Side-chain replacements in a nanobody against the TFIIS N-terminal domain

The target was the N-terminal domain of transcription elongation factor S-II (TFIIS) from Saccharomyces cerevisiae.

Target sequence: EVLVHVKNLEKNKSNDAAVLEILHVLDKEFVPTEKLLRETKVGVEVNKFKKSTNVEISKLVKKMISSWKDAINKN

Starting nanobody, numbered sequentially: QVQLVESGGGLVQAGGSLRLSCAASGFTFSAYAMAWFRRAPGKEREFVAAISYDGDSTYYTDSVKGRFTISRDHAKNTVSLQMNSLRPEDTAVYYCARLDFPDPMTREGLYDYWGQGTRVTVSA

Predicted complex (target, then binder):
Amino acid sequence: EVLVHVKNLEKNKSNDAAVLEILHVLDKEFVPTEKLLRETKVGVEVNKFKKSTNVEISKLVKKMISSWKDAINKN
Amino acid sequence: QVQLVESGGGLVQAGGSLRLSCAASGFTFSAYAMAWFRRAPGKEREFVAAISYDGDSTYYTDSVKGRFTISRDHAKNTVSLQMNSLRPEDTAVYYCARLDFPDPMTREGLYDYWGQGTRVTVSA
């Protein structure tokens, strides 16, 4: 569930491998809707990692945020 | 509890300027995109300008481009709209809104918290 993943991101924020794993799960499985963004804060919470010094994390976050924005705007 | 309070509206002659301010509280201001919308008499509320969570990206509706500037101040938790070269068609109630997302979007329905609005009247 998205909320579980969001909570685990915060819990593991200092562990780059864990963060990457969680982000990949969200990237693959989360289908963004207006309601889910409001209820879970997943957009805001994922974006906290946008400026990570780990290039894999920052690149994935930028991709995810851009993709979610595009998906919401199409509807 | 999330609260957005607009100020700075008033009466101004065409060609004049006004600066609107939106005081934000009850949430982590620097994590959210913010926007201004407006509602002219007898019309639906429309998008005016938006700014990303960090201030690096801005977006404007075509009719205000070059005349209006949106900005944000993370120390004061405020969003501002500098409105120059005002025209009678800019007459409206202006609303500050919060998006549960870091990047701006223009659709009204995506914004979940709104201020009460501040009235701007531009006379010919």

All structures and binding effects were computed rather than measured, and may be mistaken.

The first candidate combined three binder replacements: D to W at position 100, P to Q at 102 and R to Y at 107. In this CDR3 loop, D100 had touched target R38 and formed a salt bridge with K41, P102 had rested on target G43, N47 and I65, and R107 had hydrogen-bonded to the target backbone at I72. The candidate ranked far worse than its parent, the starting design. No reliable pose emerged, and no single replacement could be blamed.

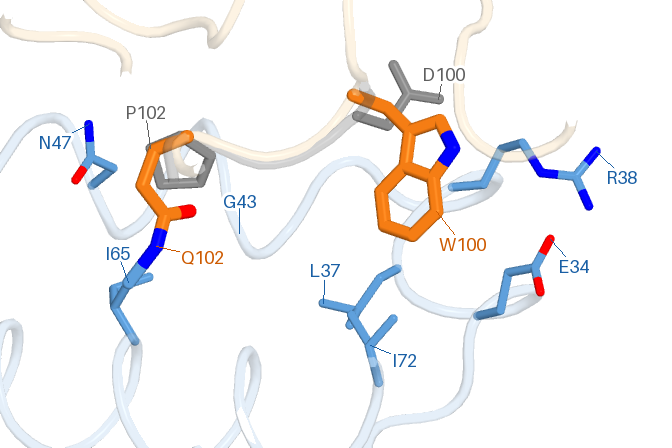
D to W at 100 and P to Q at 102 near target R38, G43, N47 and I65, with old side chains gray, new ones orange and target residues blue. Throughout, dashed lines are the polar contacts of just the one model drawn; the text goes by what most predictions agree on, which may be fewer bonds.

The next candidate changed Y to W at position 53, L to D at 99 and D to T at 100. Y53, in CDR2, had touched target N47, L99 had no stable partner, and D100 had met target R38 and K41. The combination came out ahead in the prediction and became the parent. W53 lay against target K51, which lost its salt bridge to binder D54, while D99 made no lasting contact. T100 still touched both basic residues, and binder D112 now paired with target K41, perhaps compensating for the removed charge. The individual contributions were not separable.

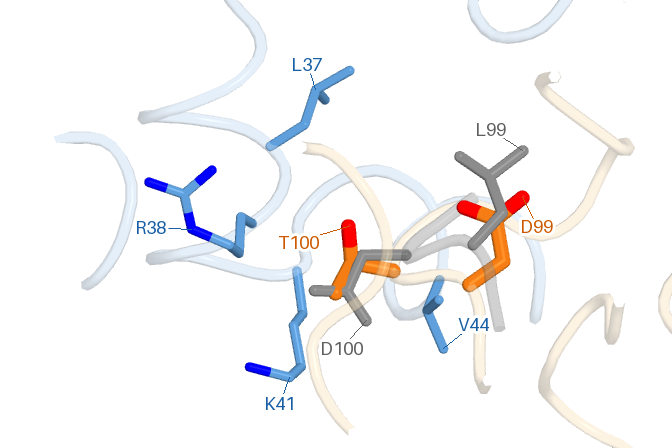
D to T at 100 and L to D at 99, near target R38 and K41.

F to H at position 101 altered a ring seated among target L37, G43, I65, W68 and K69. The calculation disfavored it. Histidine touched I65 and W68 and hydrogen-bonded to the I65 backbone but lost the other contacts, suggesting that this largely nonpolar pocket preferred the more hydrophobic ring.

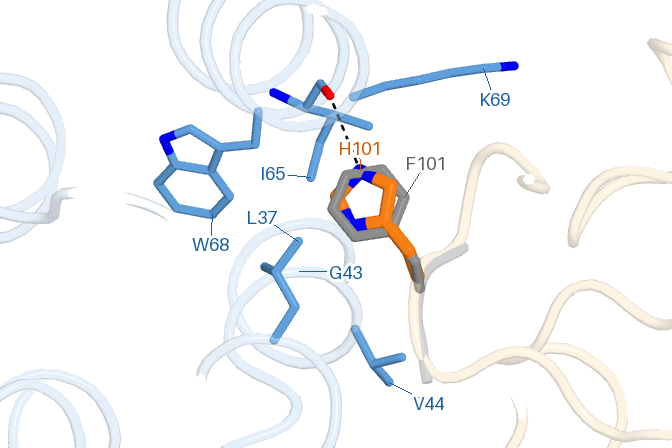
F to H at 101, among target L37, I65, W68 and K69.

In CDR1, T to D at position 28 replaced a residue with no persistent target contact. This was predicted to be beneficial and was carried forward. D28 only grazed target K48, so the gain may have reflected longer-range attraction to a lysine-rich surface.

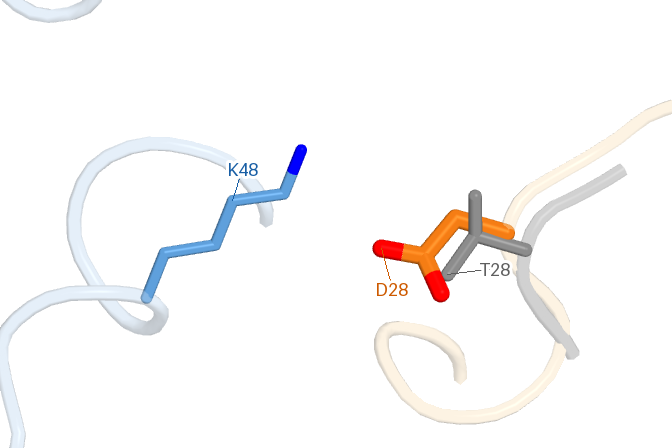
T to D at 28, near target K48.

W to L at position 53 removed the ring lying against target K51. The replacement was predicted to be neutral, and the parent was kept. Leucine brushed target N47, and binder F101 lost contact with target G43. The large ring appeared dispensable.

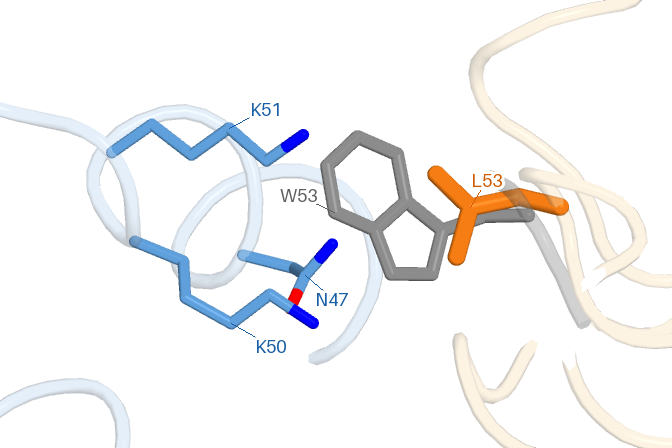
W to L at 53, near target N47, K50 and K51.

T to L at position 100 enlarged the side chain beside target R38 and K41. This candidate ranked far worse. Leucine kept both neighbors, but binder M105 lost target K69 and binder R107 lost target E34, while CDR1 and CDR2 gained contacts. The extra bulk may have shifted how the nanobody sat.

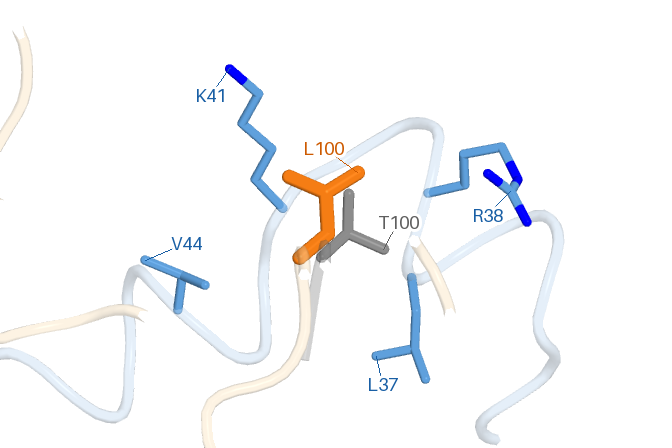
T to L at 100, beside target R38 and K41.

Another candidate carried T to V at position 100, F to E at 101 and M to Q at 105. On the target, T100 had touched R38 and K41, F101 the pocket around I65 and W68, and M105 both K69 and I72. The set was strongly disfavored and could not be placed reliably. A carboxylate in the nonpolar pocket was a plausible cause, although it was not tested alone.

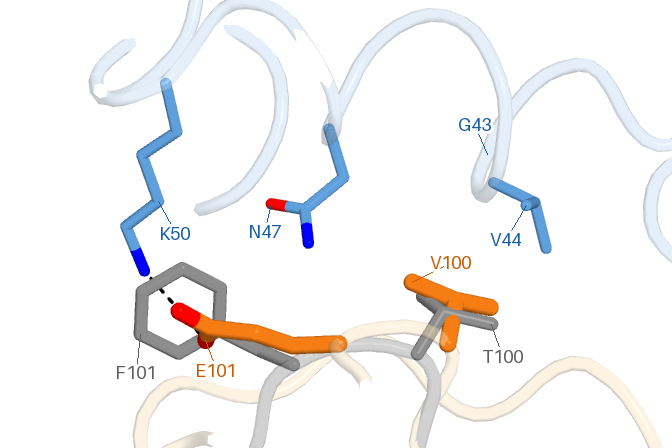
F to E at 101 and T to V at 100 near target G43, V44, N47 and K50, with the old binder laid onto the new pose.

T to E at position 100 put an acid at the site touching target R38 and K41. It was predicted to be highly deleterious. With no dependable pose, contacts could not explain the result, but complementary charge was evidently not enough.

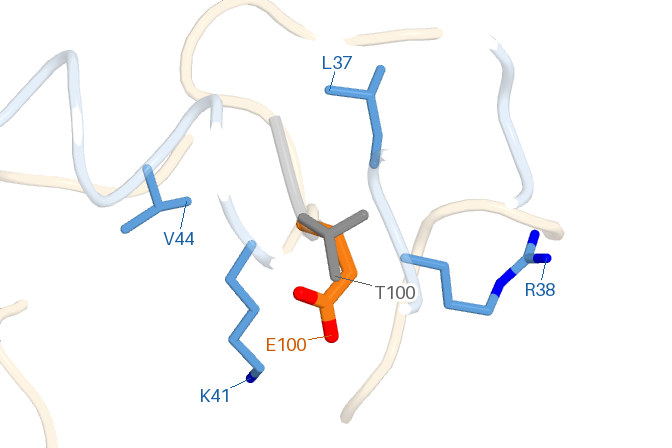
T to E at 100, with target R38, K41 and V44.

W to D at position 53 exchanged the ring on target K51 for a short acid. The candidate came out behind in the prediction, even though D53 hydrogen-bonded to target N47 and formed a salt bridge with K50. These bonds may not have repaid the cost of stripping water from the carboxylate.

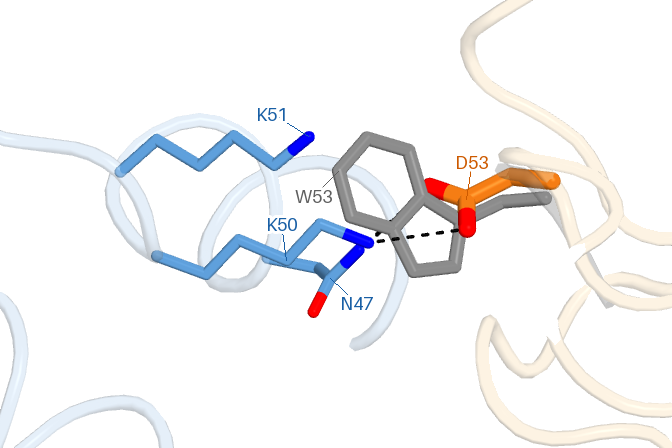
W to D at 53, near target N47, K50 and K51.

T to Q at position 100 lengthened the polar side chain against target R38 and K41. The calculation strongly disfavored this replacement. Glutamine retained those contacts, but binder F101 lost target I65 and binder M105 lost target K69, while CDR1 gained hydrogen bonds. Together with leucine and glutamate, this suggested little tolerance for longer side chains, whatever their polarity.

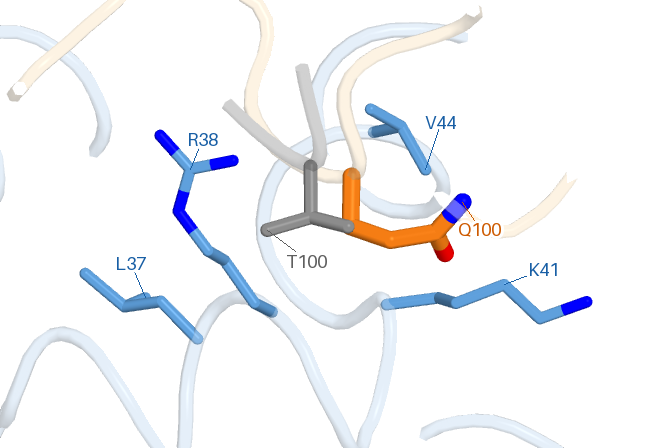
T to Q at 100, beside target R38 and K41.

L to R at position 110 changed a CDR3 residue resting on target E34 and L37. It was predicted to be very harmful. Arginine kept E34 but lost L37, and binder D112 parted from target R38. Lost hydrophobic packing and added positive charge near R38 could both have contributed.

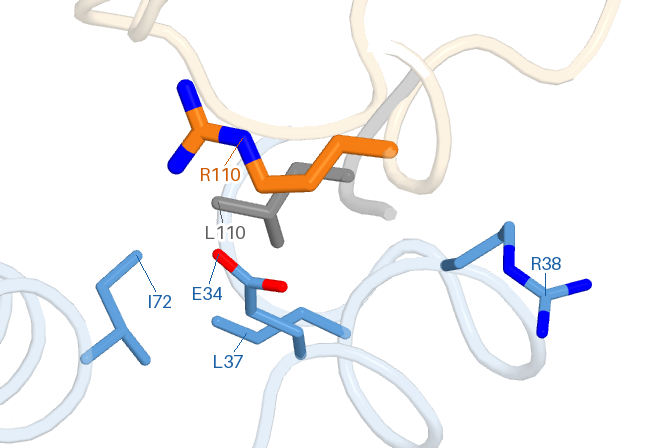
L to R at 110, near target E34, L37 and R38.

P to F at position 102 introduced an aromatic ring where proline had met target G43, N47 and I65. The candidate came out far behind. Phenylalanine kept those contacts and reached target K69, but neighboring binder F101 lost target I65 and W68. Proline's compact, rigid ring probably helped to seat F101.

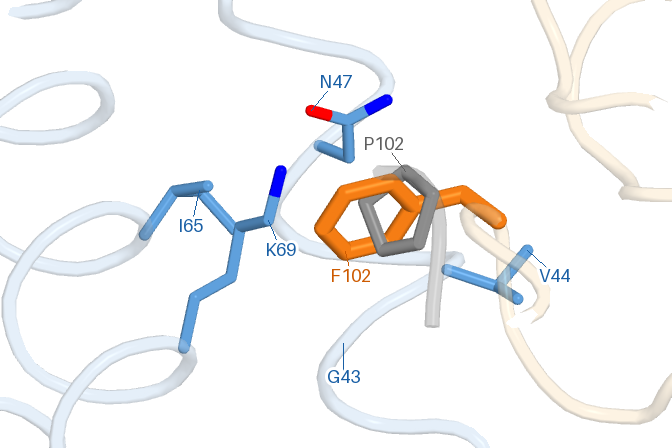
P to F at 102, among target G43, N47, I65 and K69.

W to T at position 53 substituted a small polar residue for the ring touching target K51. The ranking was essentially unchanged, and tryptophan stayed. Threonine made only glancing contact with target N47, while binder D54 regained its salt bridge to target K51, possibly offsetting the lost packing.

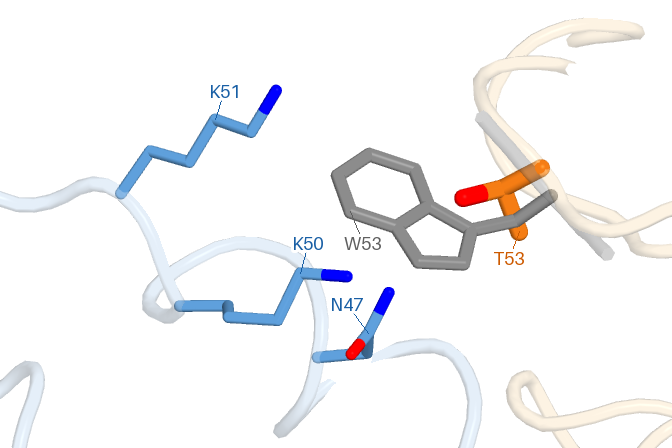
W to T at 53, near target N47, K50 and K51.

R to T at position 107 shortened a residue that, in the parent, touched target I72, formed a salt bridge with E34 and hydrogen-bonded to the N75 backbone. This candidate ranked slightly better and became the parent. Threonine lay against target E34 and hydrogen-bonded to it, while binder D103 lost a salt bridge to target K69. The contacts did not readily explain the small gain, though a shorter side chain may have cost less to immobilize.

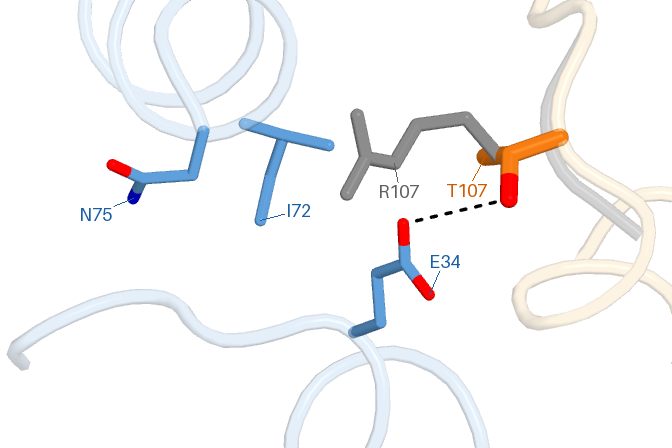
R to T at 107, near target E34, I72 and N75.

M to H at position 105 replaced a flexible side chain lying across target K69 and I72. The change was predicted to be harmless but offered no advantage and was not kept. Histidine retained only I72, and a new backbone hydrogen bond between binder P104 and target K69 may have helped to compensate.

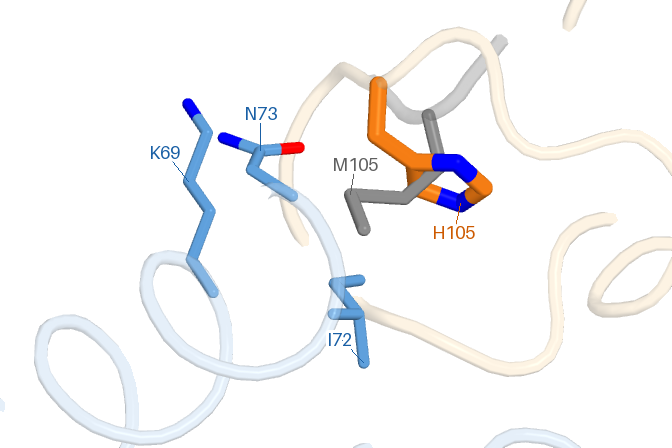
M to H at 105, near target K69, I72 and N73.

A further candidate combined T to E at position 100, T to R at 107 and G to N at 109. On the target, T100 had touched R38 and K41, T107 had hydrogen-bonded to E34, and G109 had made a backbone hydrogen bond to R38. It ranked far worse and gave no trustworthy pose. E100, strongly disfavored alone, may have sufficed, leaving the effect of N109 unknown.

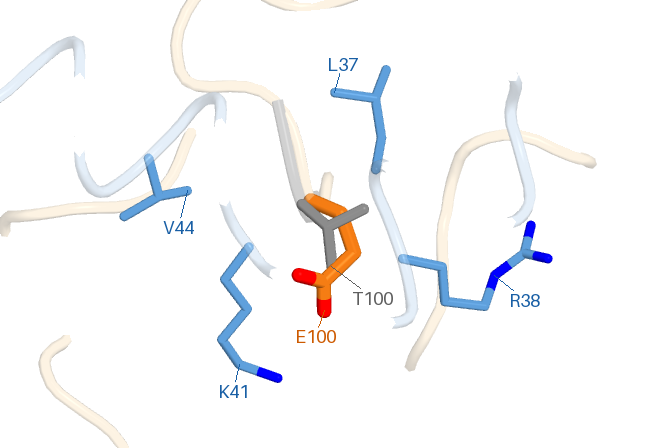
T to E at 100, with target L37, R38, K41 and V44.

The best design ranked far better than the start and had a confidently predicted interface. It carried T to D at position 28, Y to W at 53, L to D at 99, D to T at 100 and R to T at 107.

Final sequence: QVQLVESGGGLVQAGGSLRLSCAASGFDFSAYAMAWFRRAPGKEREFVAAISWDGDSTYYTDSVKGRFTISRDHAKNTVSLQMNSLRPEDTAVYYCARDTFPDPMTTEGLYDYWGQGTRVTVSA

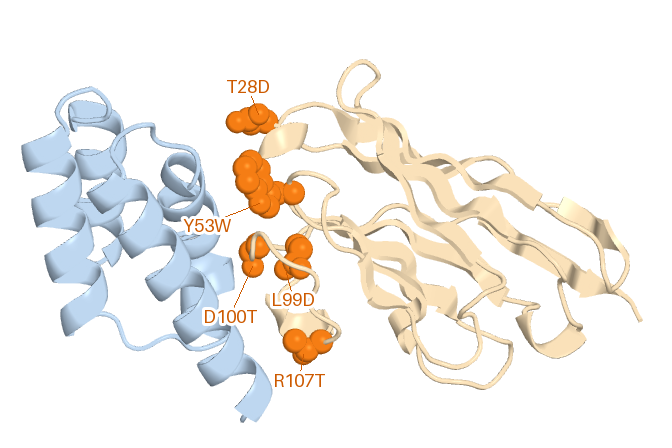
The final complex, with the target pale blue, the binder pale orange and side chains differing from the start as orange spheres.

Overall, the predictions favored an interface carried by CDR3, with hydrophobic F101 among target L37, I65 and W68, compact P102 beside it, and nonpolar L110 on target L37. Target R38 and K41 were best met by a small residue such as threonine at binder position 100, with binder D112 supplying negative charge. An acid at binder position 28 was favored, as was, slightly, threonine at 107 against target E34. Binder position 53 accepted tryptophan, leucine or threonine, and 105 accepted methionine or histidine. The calculation disfavored longer side chains at 100, a more polar ring at 101, aromatic bulk at 102, arginine at 110 and aspartate at 53, even where these brought new contacts.